A site that mixes charged, polar and nonpolar side chains poses an awkward chemical problem: a binder must cover it closely while repaying every polar group for the water it displaces. The target here was nucleoredoxin-like protein 2 from Strongyloididae, possibly a single domain of it, and the binder was a helical miniprotein of 65 residues.

Target sequence: MNVTRKVLKLSDVLQKQSILKNIQVRNGSFVSQLITDAKLLRGDGTKGKASELLKDKVVGLYVSAGWCPSCRVYTSKLKKFYEEINKEKHQFEIIFISGDKTSEDMVEYFQEKMGKWLMMEHDLSNSTTVKNECNIKSIPAFVIIDKKGDVVVSDGRNQVNGRGKIEPFVLFEEWKKIAI

Starting binder: SELEELKEMWEDLGLDNMSDEQLANMVKQYKEAIKNGEVDPDDLDDYEDVLYYMEEYVKYKAKRQ

The predicted pose of the binder on its target:
């Protein structure tokens, strides 16, 4: 049973919504409100306020799920990037937004694979809202938001993944210029 | 080492819990999806990364036979 869950997937939900024409939507007001009101969880399960946890940091939203093989591979890359950027001071924060079916699966995935960043409380309606407001069609997805909660980097997954062309600190400094 | 990193990812992806037939089928499906243009270009690197780990595992098992 657990084995089947671990390898599932992917098949071929290759479907991306084939209608991406003409949608360049930047929308942060609802995401900002959701994050402000959300209880963000640390790795030990304790909760904290967004205003304290996110203060003075570049903030990324990471939409991912433990049943997704591509997500598990990408999480390792994102973790290395996160640790490099934060090795001297904690200037970059990530909020994991789970596509896992249950809170237990979300926490298990986080504990197994993720860096020392934050989780949004498991709630499928919030996850759906974030995906819709950020125009996220597939996972893994990684976006950078500004202080208003507006998405200012929509293709962060590809930027981190293609880092052989850009050094991590150079990439992060570009994000910082537009997110702060 | 490289091998230790591969083993960690193979376990994480659950490849060591697959039968040889399940693994071969999954590799075939990934290769066909990529070759046939069925993978969104934005997701292509992700699919290729998973395929890489699967193919390395197939090679590893073959050396043990």
């Amino acid at each position: 049973m657990n084995v089947t869950r671990k390898v599932l997937k992917l098949s071929d939900v290759l479907q991306k919504q084939s209608i991406l024409k003409n949608i360049q939507v930047r929308n942060g007001s609802f995401v900002s409100q959701l994050i402000t009101d959300a209880k963000l969880l640390r790795g030990d399960g304790t909760k904290g306020k967004a205003s304290e946890l996110l203060k003075d940091k570049v903030v990324g939203l990471y939409v991912s799920a433990g049943w997704c093989p591509s997500c598990r591979v990408y999480t390792s890359k994102l973790k290395k990037f996160y640790e490099e950027i934060n090795k001297e001071k904690h200037q970059f924060e990530i909020i994991f937004i789970s596509g896992d079916k249950t809170s237990e699966d979300m926490v298990e995935y986080f504990q197994e694979k993720m860096g020392k960043w934050l989780m949004m409380e498991h709630d499928l309606s919030n996850s759906t809202t974030v995906k819709n407001e950020c125009n996220i069609k597939s996972i893994p997805a990684f976006v950078i938001i500004d202080k208003k909660g507006d998405v200012v980097v929509s293709d962060g997954r590809n930027q981190v993944n293609g880092r052989g062309k850009i050094e991590p600190f150079v990439l992060f400094e570009e994000w910082k210029k537009i997110a702060i | 080492s490289e091998l230790e990193e591969l083993k960690e990812m193979w376990e994480d992806l659950g490849l060591d819990n697959m039968s040889d037939e399940q693994l071969a089928n999954m590799v075939k499906q990934y290769k066909e999806a990529i070759k046939n243009g069925e993978v969104d270009p934005d997701d292509l690197d992700d699919y290729e990364d998973v395929l890489y780990y699967m193919e390395e595992y197939v090679k590893y098992k073959a050396k043990r036979q």

All structures and judgments of binding were predicted, and none was measured. The starting binder, which could not be placed on the target with confidence, served as the first lead, and each step made one change to the current lead.

The first step, V58A, shortened a valine in binder helix 3 whose contacts could not be assigned without a reliable pose. Predicted binding was about the same, and the change was not kept. A58 made no consistent contact with the target, suggesting that the position lay outside the interface.

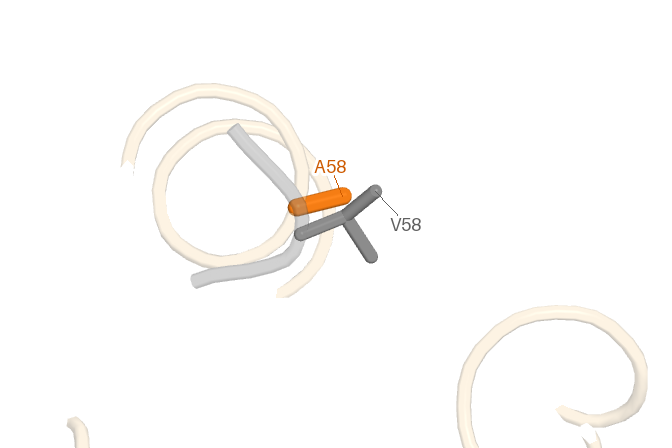
V58A, with no target residue near enough to draw; close-ups show the old side chain in gray, the new one in orange and target residues in blue. The close-ups each come from a single predicted structure, whose polar contacts are dashed; a bond that most other predictions lack is treated as absent in the text.

Step 2, D12Q, neutralized an aspartate in helix 1, again with no assignable partners. The variant was expected to be a weaker binder than the current lead. Its placement was also uncertain, so contacts could not explain the loss.

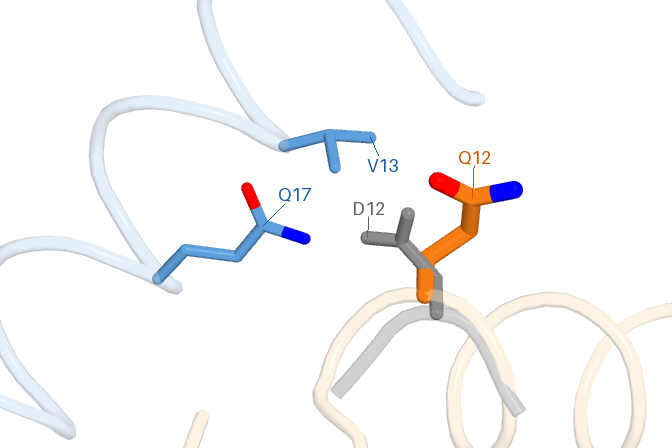
D12Q near target V13 and Q17, with the old binder laid onto the new pose.

In step 3, D46I exchanged a helix 3 aspartate, likewise of unknown contacts, for a branched hydrocarbon. The modelled interface improved greatly, and this design became the current lead. I46 rested against target S70, P140 and R157, and its backbone formed a hydrogen bond with S70. Isoleucine probably supplied an anchor, since it can cover a proline ring and the aliphatic stem of an arginine without the cost of burying a carboxylate.

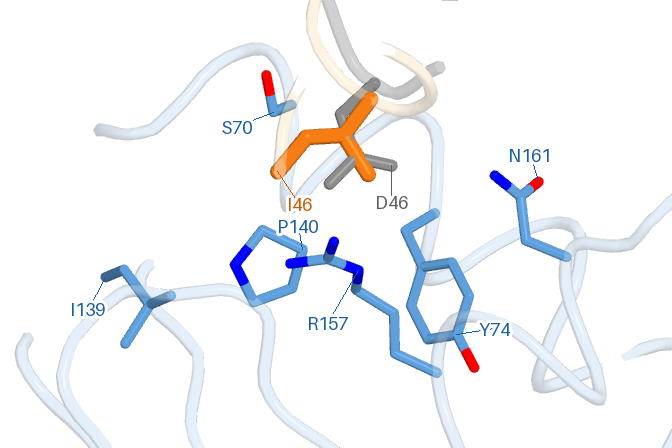
D46I among target S70, Y74, I139, P140, R157 and N161.

Step 4, D16E, lengthened a binder loop residue that had no lasting contact with the target. Predicted binding was much weaker, and the binder no longer settled into a reliable pose. Because the charge was conserved, the shorter aspartate may have mattered to the shape of the loop.

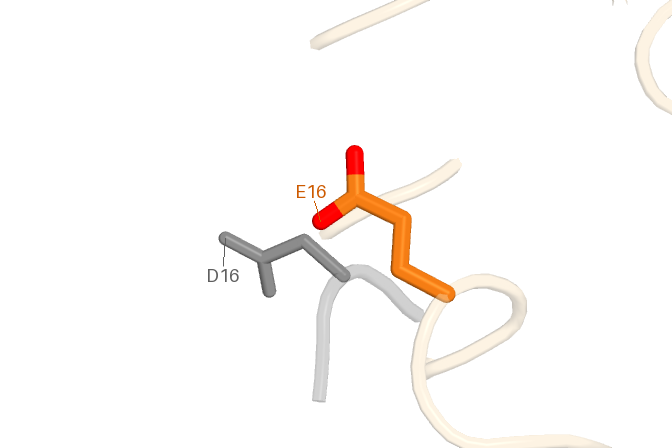
D16E, with no target residue close enough to be shown.

E55Q, in step 5, removed the charge from a helix 3 glutamate that also lacked a steady target partner. The modelled interface deteriorated sharply, leaving the placement uncertain. No direct contact accounted for this, although a role within the binder was possible.

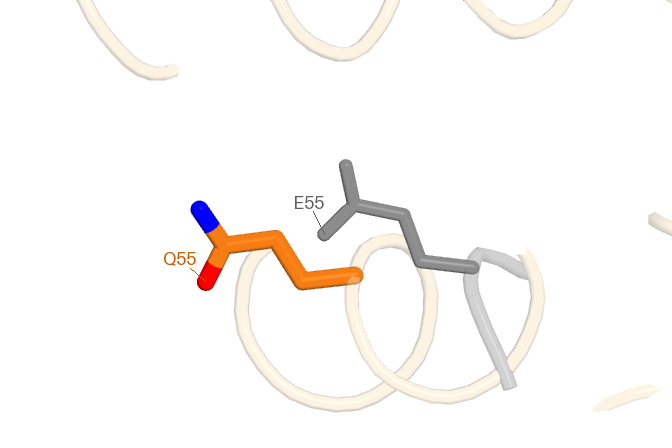
E55Q, with no target residue within drawing distance.

Step 6 introduced R64Q near the end of helix 3, where the arginine did not consistently reach the target. This design was expected to be a weaker binder. Q64 was equally uninvolved, and although binder D45 gained packing against target N161, the contacts left the decline unexplained.

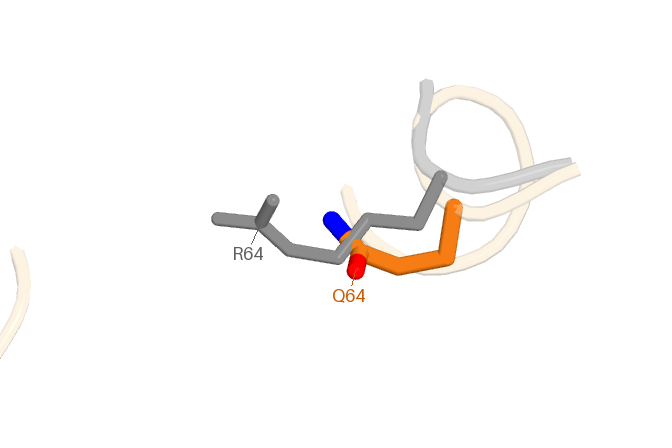
R64Q, with no target residue near enough to appear.

In step 7, E11D shortened a helix 1 glutamate with no persistent target contact. The modelled interface deteriorated. D11 found no partner either, but the pose shifted. Aspartate favors helices less than glutamate does, so the change may have unsettled helix 1.

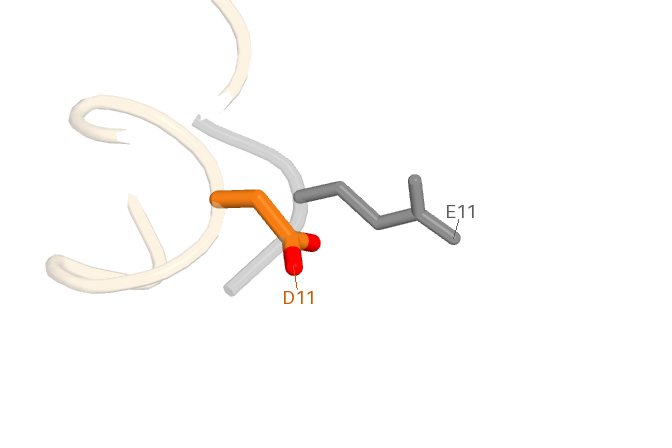
E11D, with no target residue close enough to draw.

Step 8, D43G, removed a helix 3 side chain that made a hydrogen bond to target S138 and a salt bridge with target R157. A much weaker binder was predicted, with no dependable pose. Loss of both polar interactions was the likely cause, perhaps compounded by the flexibility of glycine.

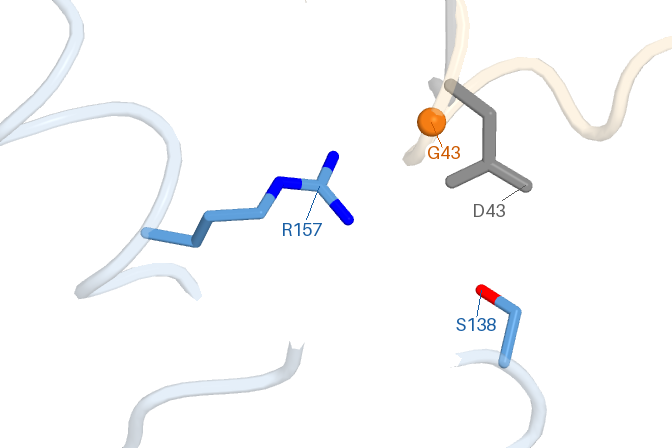
D43G beside target S138 and R157.

Step 9, D45Q, replaced another helix 3 aspartate, which formed a salt bridge with target R157 and a hydrogen bond to target N161. The modelled interface improved, and the change joined D46I in the current lead. Q45 only grazed target N161 and G162, so new contacts hardly explained the gain. Removing a charge may have eased repulsion in this very acidic stretch of the binder, while D43 remained available to pair with R157.

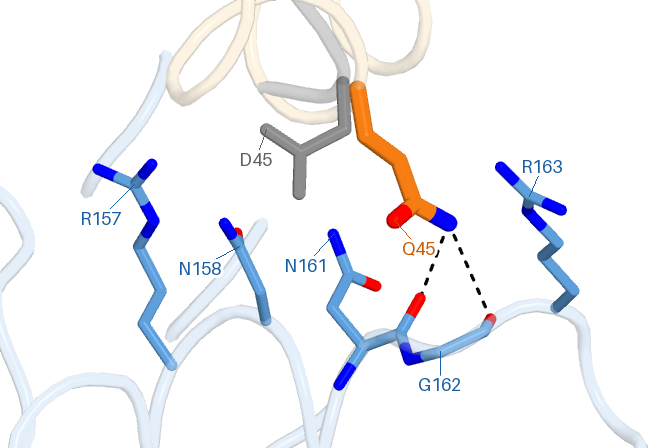
D45Q with target R157, N158, N161, G162 and R163.

Step 10 applied E11D to this lead, in which E11 still had no regular target partner. The result was expected to be a far weaker binder. D11 remained unengaged, and binder E48 gained a salt bridge with target R163, but binder I46 and V50 lost their packing against target P140 and P69, respectively. A disturbance of helix 1 may have spread to helix 3, where an extra ion pair apparently could not replace nonpolar contact.

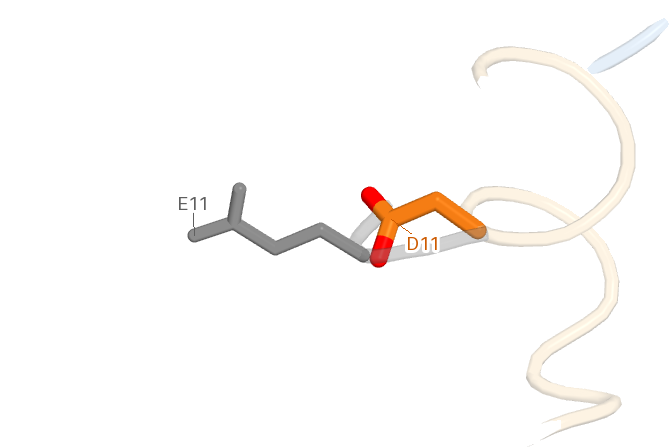
E11D in the Q45 background, with no target residue near enough to show.

In step 11, L13S put a small polar residue in place of a helix 1 leucine that lay against target P69 and V73. The modelled interface deteriorated severely, and the binder could no longer be placed reliably. Serine was presumably too short and too hydrophilic to cover that nonpolar patch.

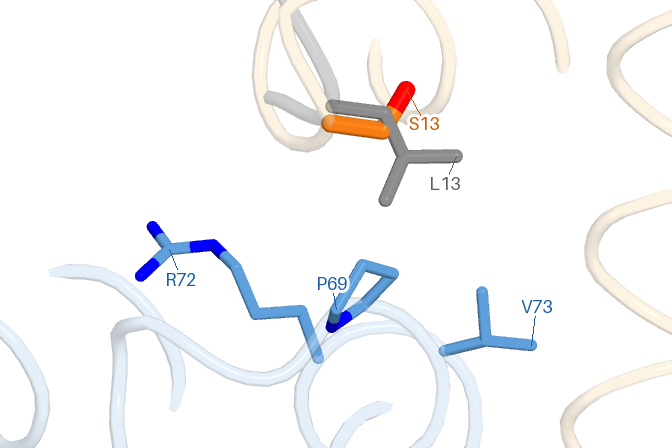
L13S near target P69, R72 and V73, with the variant laid onto the earlier design's pose.

Step 12 returned to D16E, with the loop aspartate still lacking a stable target contact. Predicted binding fell steeply. E16 did not engage the target, but hydrogen bonds appeared from binder D12 to target S76 and from binder Q45 to target N161, along with the salt bridge between binder E48 and target R163. As in step 10, I46 and V50 lost their hold on the two target prolines, again suggesting that this packing outweighed added polar contacts.

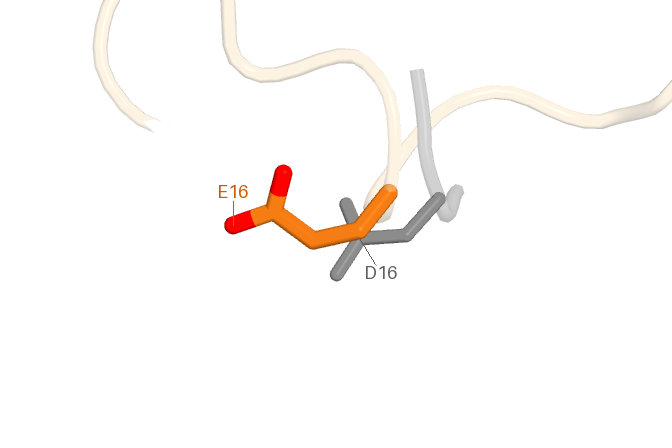
D16E in the Q45 background, with no target residue in drawing range.

Step 13, Q45R, placed a positive charge where glutamine had only brushed target N161 and G162. The variant was expected to be a stronger binder and became the current lead. R45 packed against target R163, despite lying near the like charges of that residue and target K77. The pose shifted, bringing binder Y30 and Y47 onto target L10 and restoring the backbone hydrogen bond between I46 and target S70. The added packing probably outweighed the repulsion, and the progression from aspartate through glutamine to arginine was also consistent with relief of the binder's local negative charge.

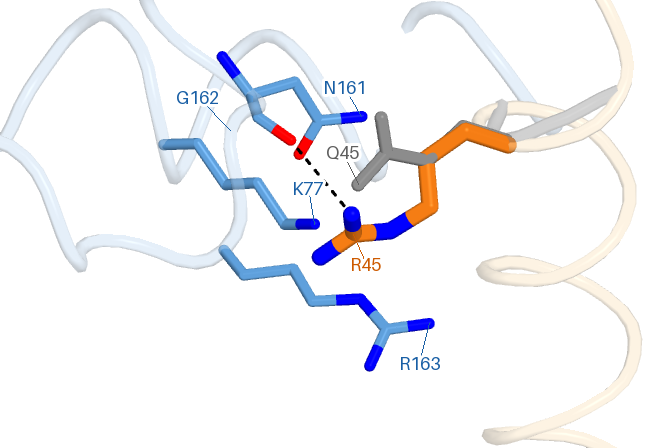
Q45R with target K77, N161, G162 and R163, the old binder laid onto the new pose.

In step 14, M26F introduced an aromatic ring in helix 2, where methionine made only glancing contact with target P69. The modelled interface deteriorated greatly, and no trustworthy pose remained. The rigid ring may have been unable to fit a space that a flexible methionine tolerated.

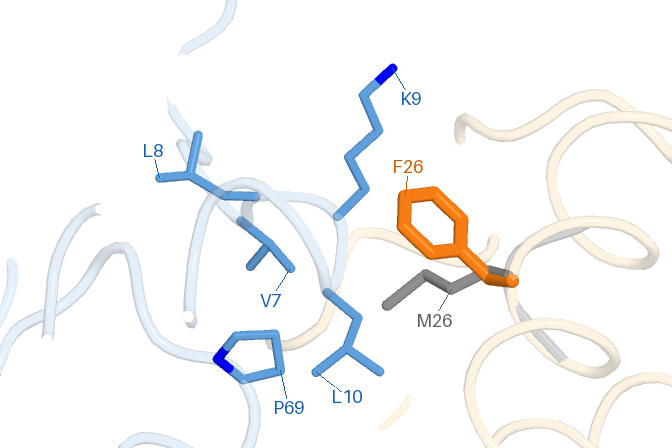
M26F near target V7, L8, K9, L10 and P69, with the variant laid onto the earlier design's pose.

Step 15, M54L, altered a helix 3 methionine with no sustained target contact. A stronger binder was predicted, and the change was kept. L54 did not engage the target either, but binder M26 now packed against target P69, while the backbone hydrogen bond from I46 to target S70 was lost. The benefit was probably indirect, perhaps arising from adjusted packing between the binder's helices.

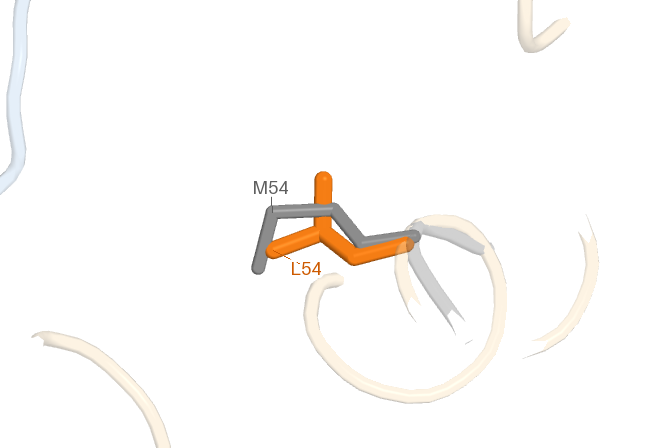
M54L, with no target residue close enough to be included.

This design, carrying D45R, D46I and M54L, was the best overall. It had a confidently predicted interface and was expected to be a far stronger binder than the starting sequence.

Final binder: SELEELKEMWEDLGLDNMSDEQLANMVKQYKEAIKNGEVDPDDLRIYEDVLYYLEEYVKYKAKRQ

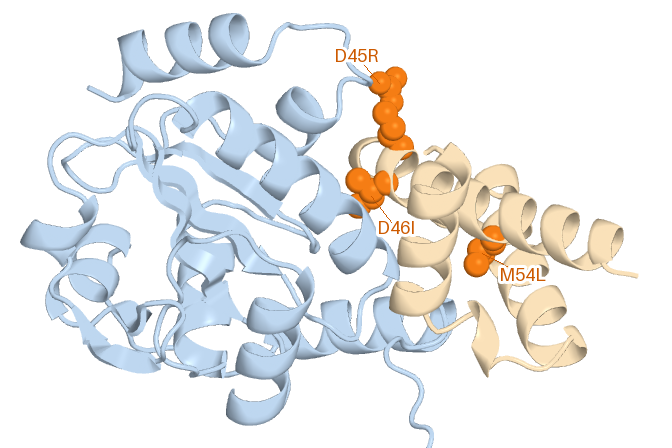
The whole final complex, with the target in pale blue, the binder in pale orange and side chains that differ from the start as orange spheres.

Taken together, the predictions favored a binder that covered the target's nonpolar patches. Isoleucine at binder position 46, against target S70, P140 and R157, gave the largest gain, and position 13 called for a hydrophobic side chain such as leucine over target P69 and V73. Binder M9 and Y53 also covered V73, M26 and V50 met P69, and Y30 and Y47 lay on target L10. Of these supporting positions only 26 was varied, and methionine was preferred to phenylalanine.

Around this packing, the predictions favored specifically placed charges, most clearly binder D43 facing target S138 and R157. The final model also paired binder D12 with target R72 and K113, and binder D49 with target K77 and N161, while binder D42 made backbone hydrogen bonds with target R157 and N158. Yet a basic target surface did not call for acid everywhere, since position 45 did best with arginine. Away from the interface, leucine was preferred at position 54, and E11, D16, E55 and R64 each fared better than the replacement tried. The changes to avoid, by these predictions, were those that stripped away L13 or D43, neutralized D12, put a phenyl ring at position 26, or traded packing on the target's prolines for extra polar contacts.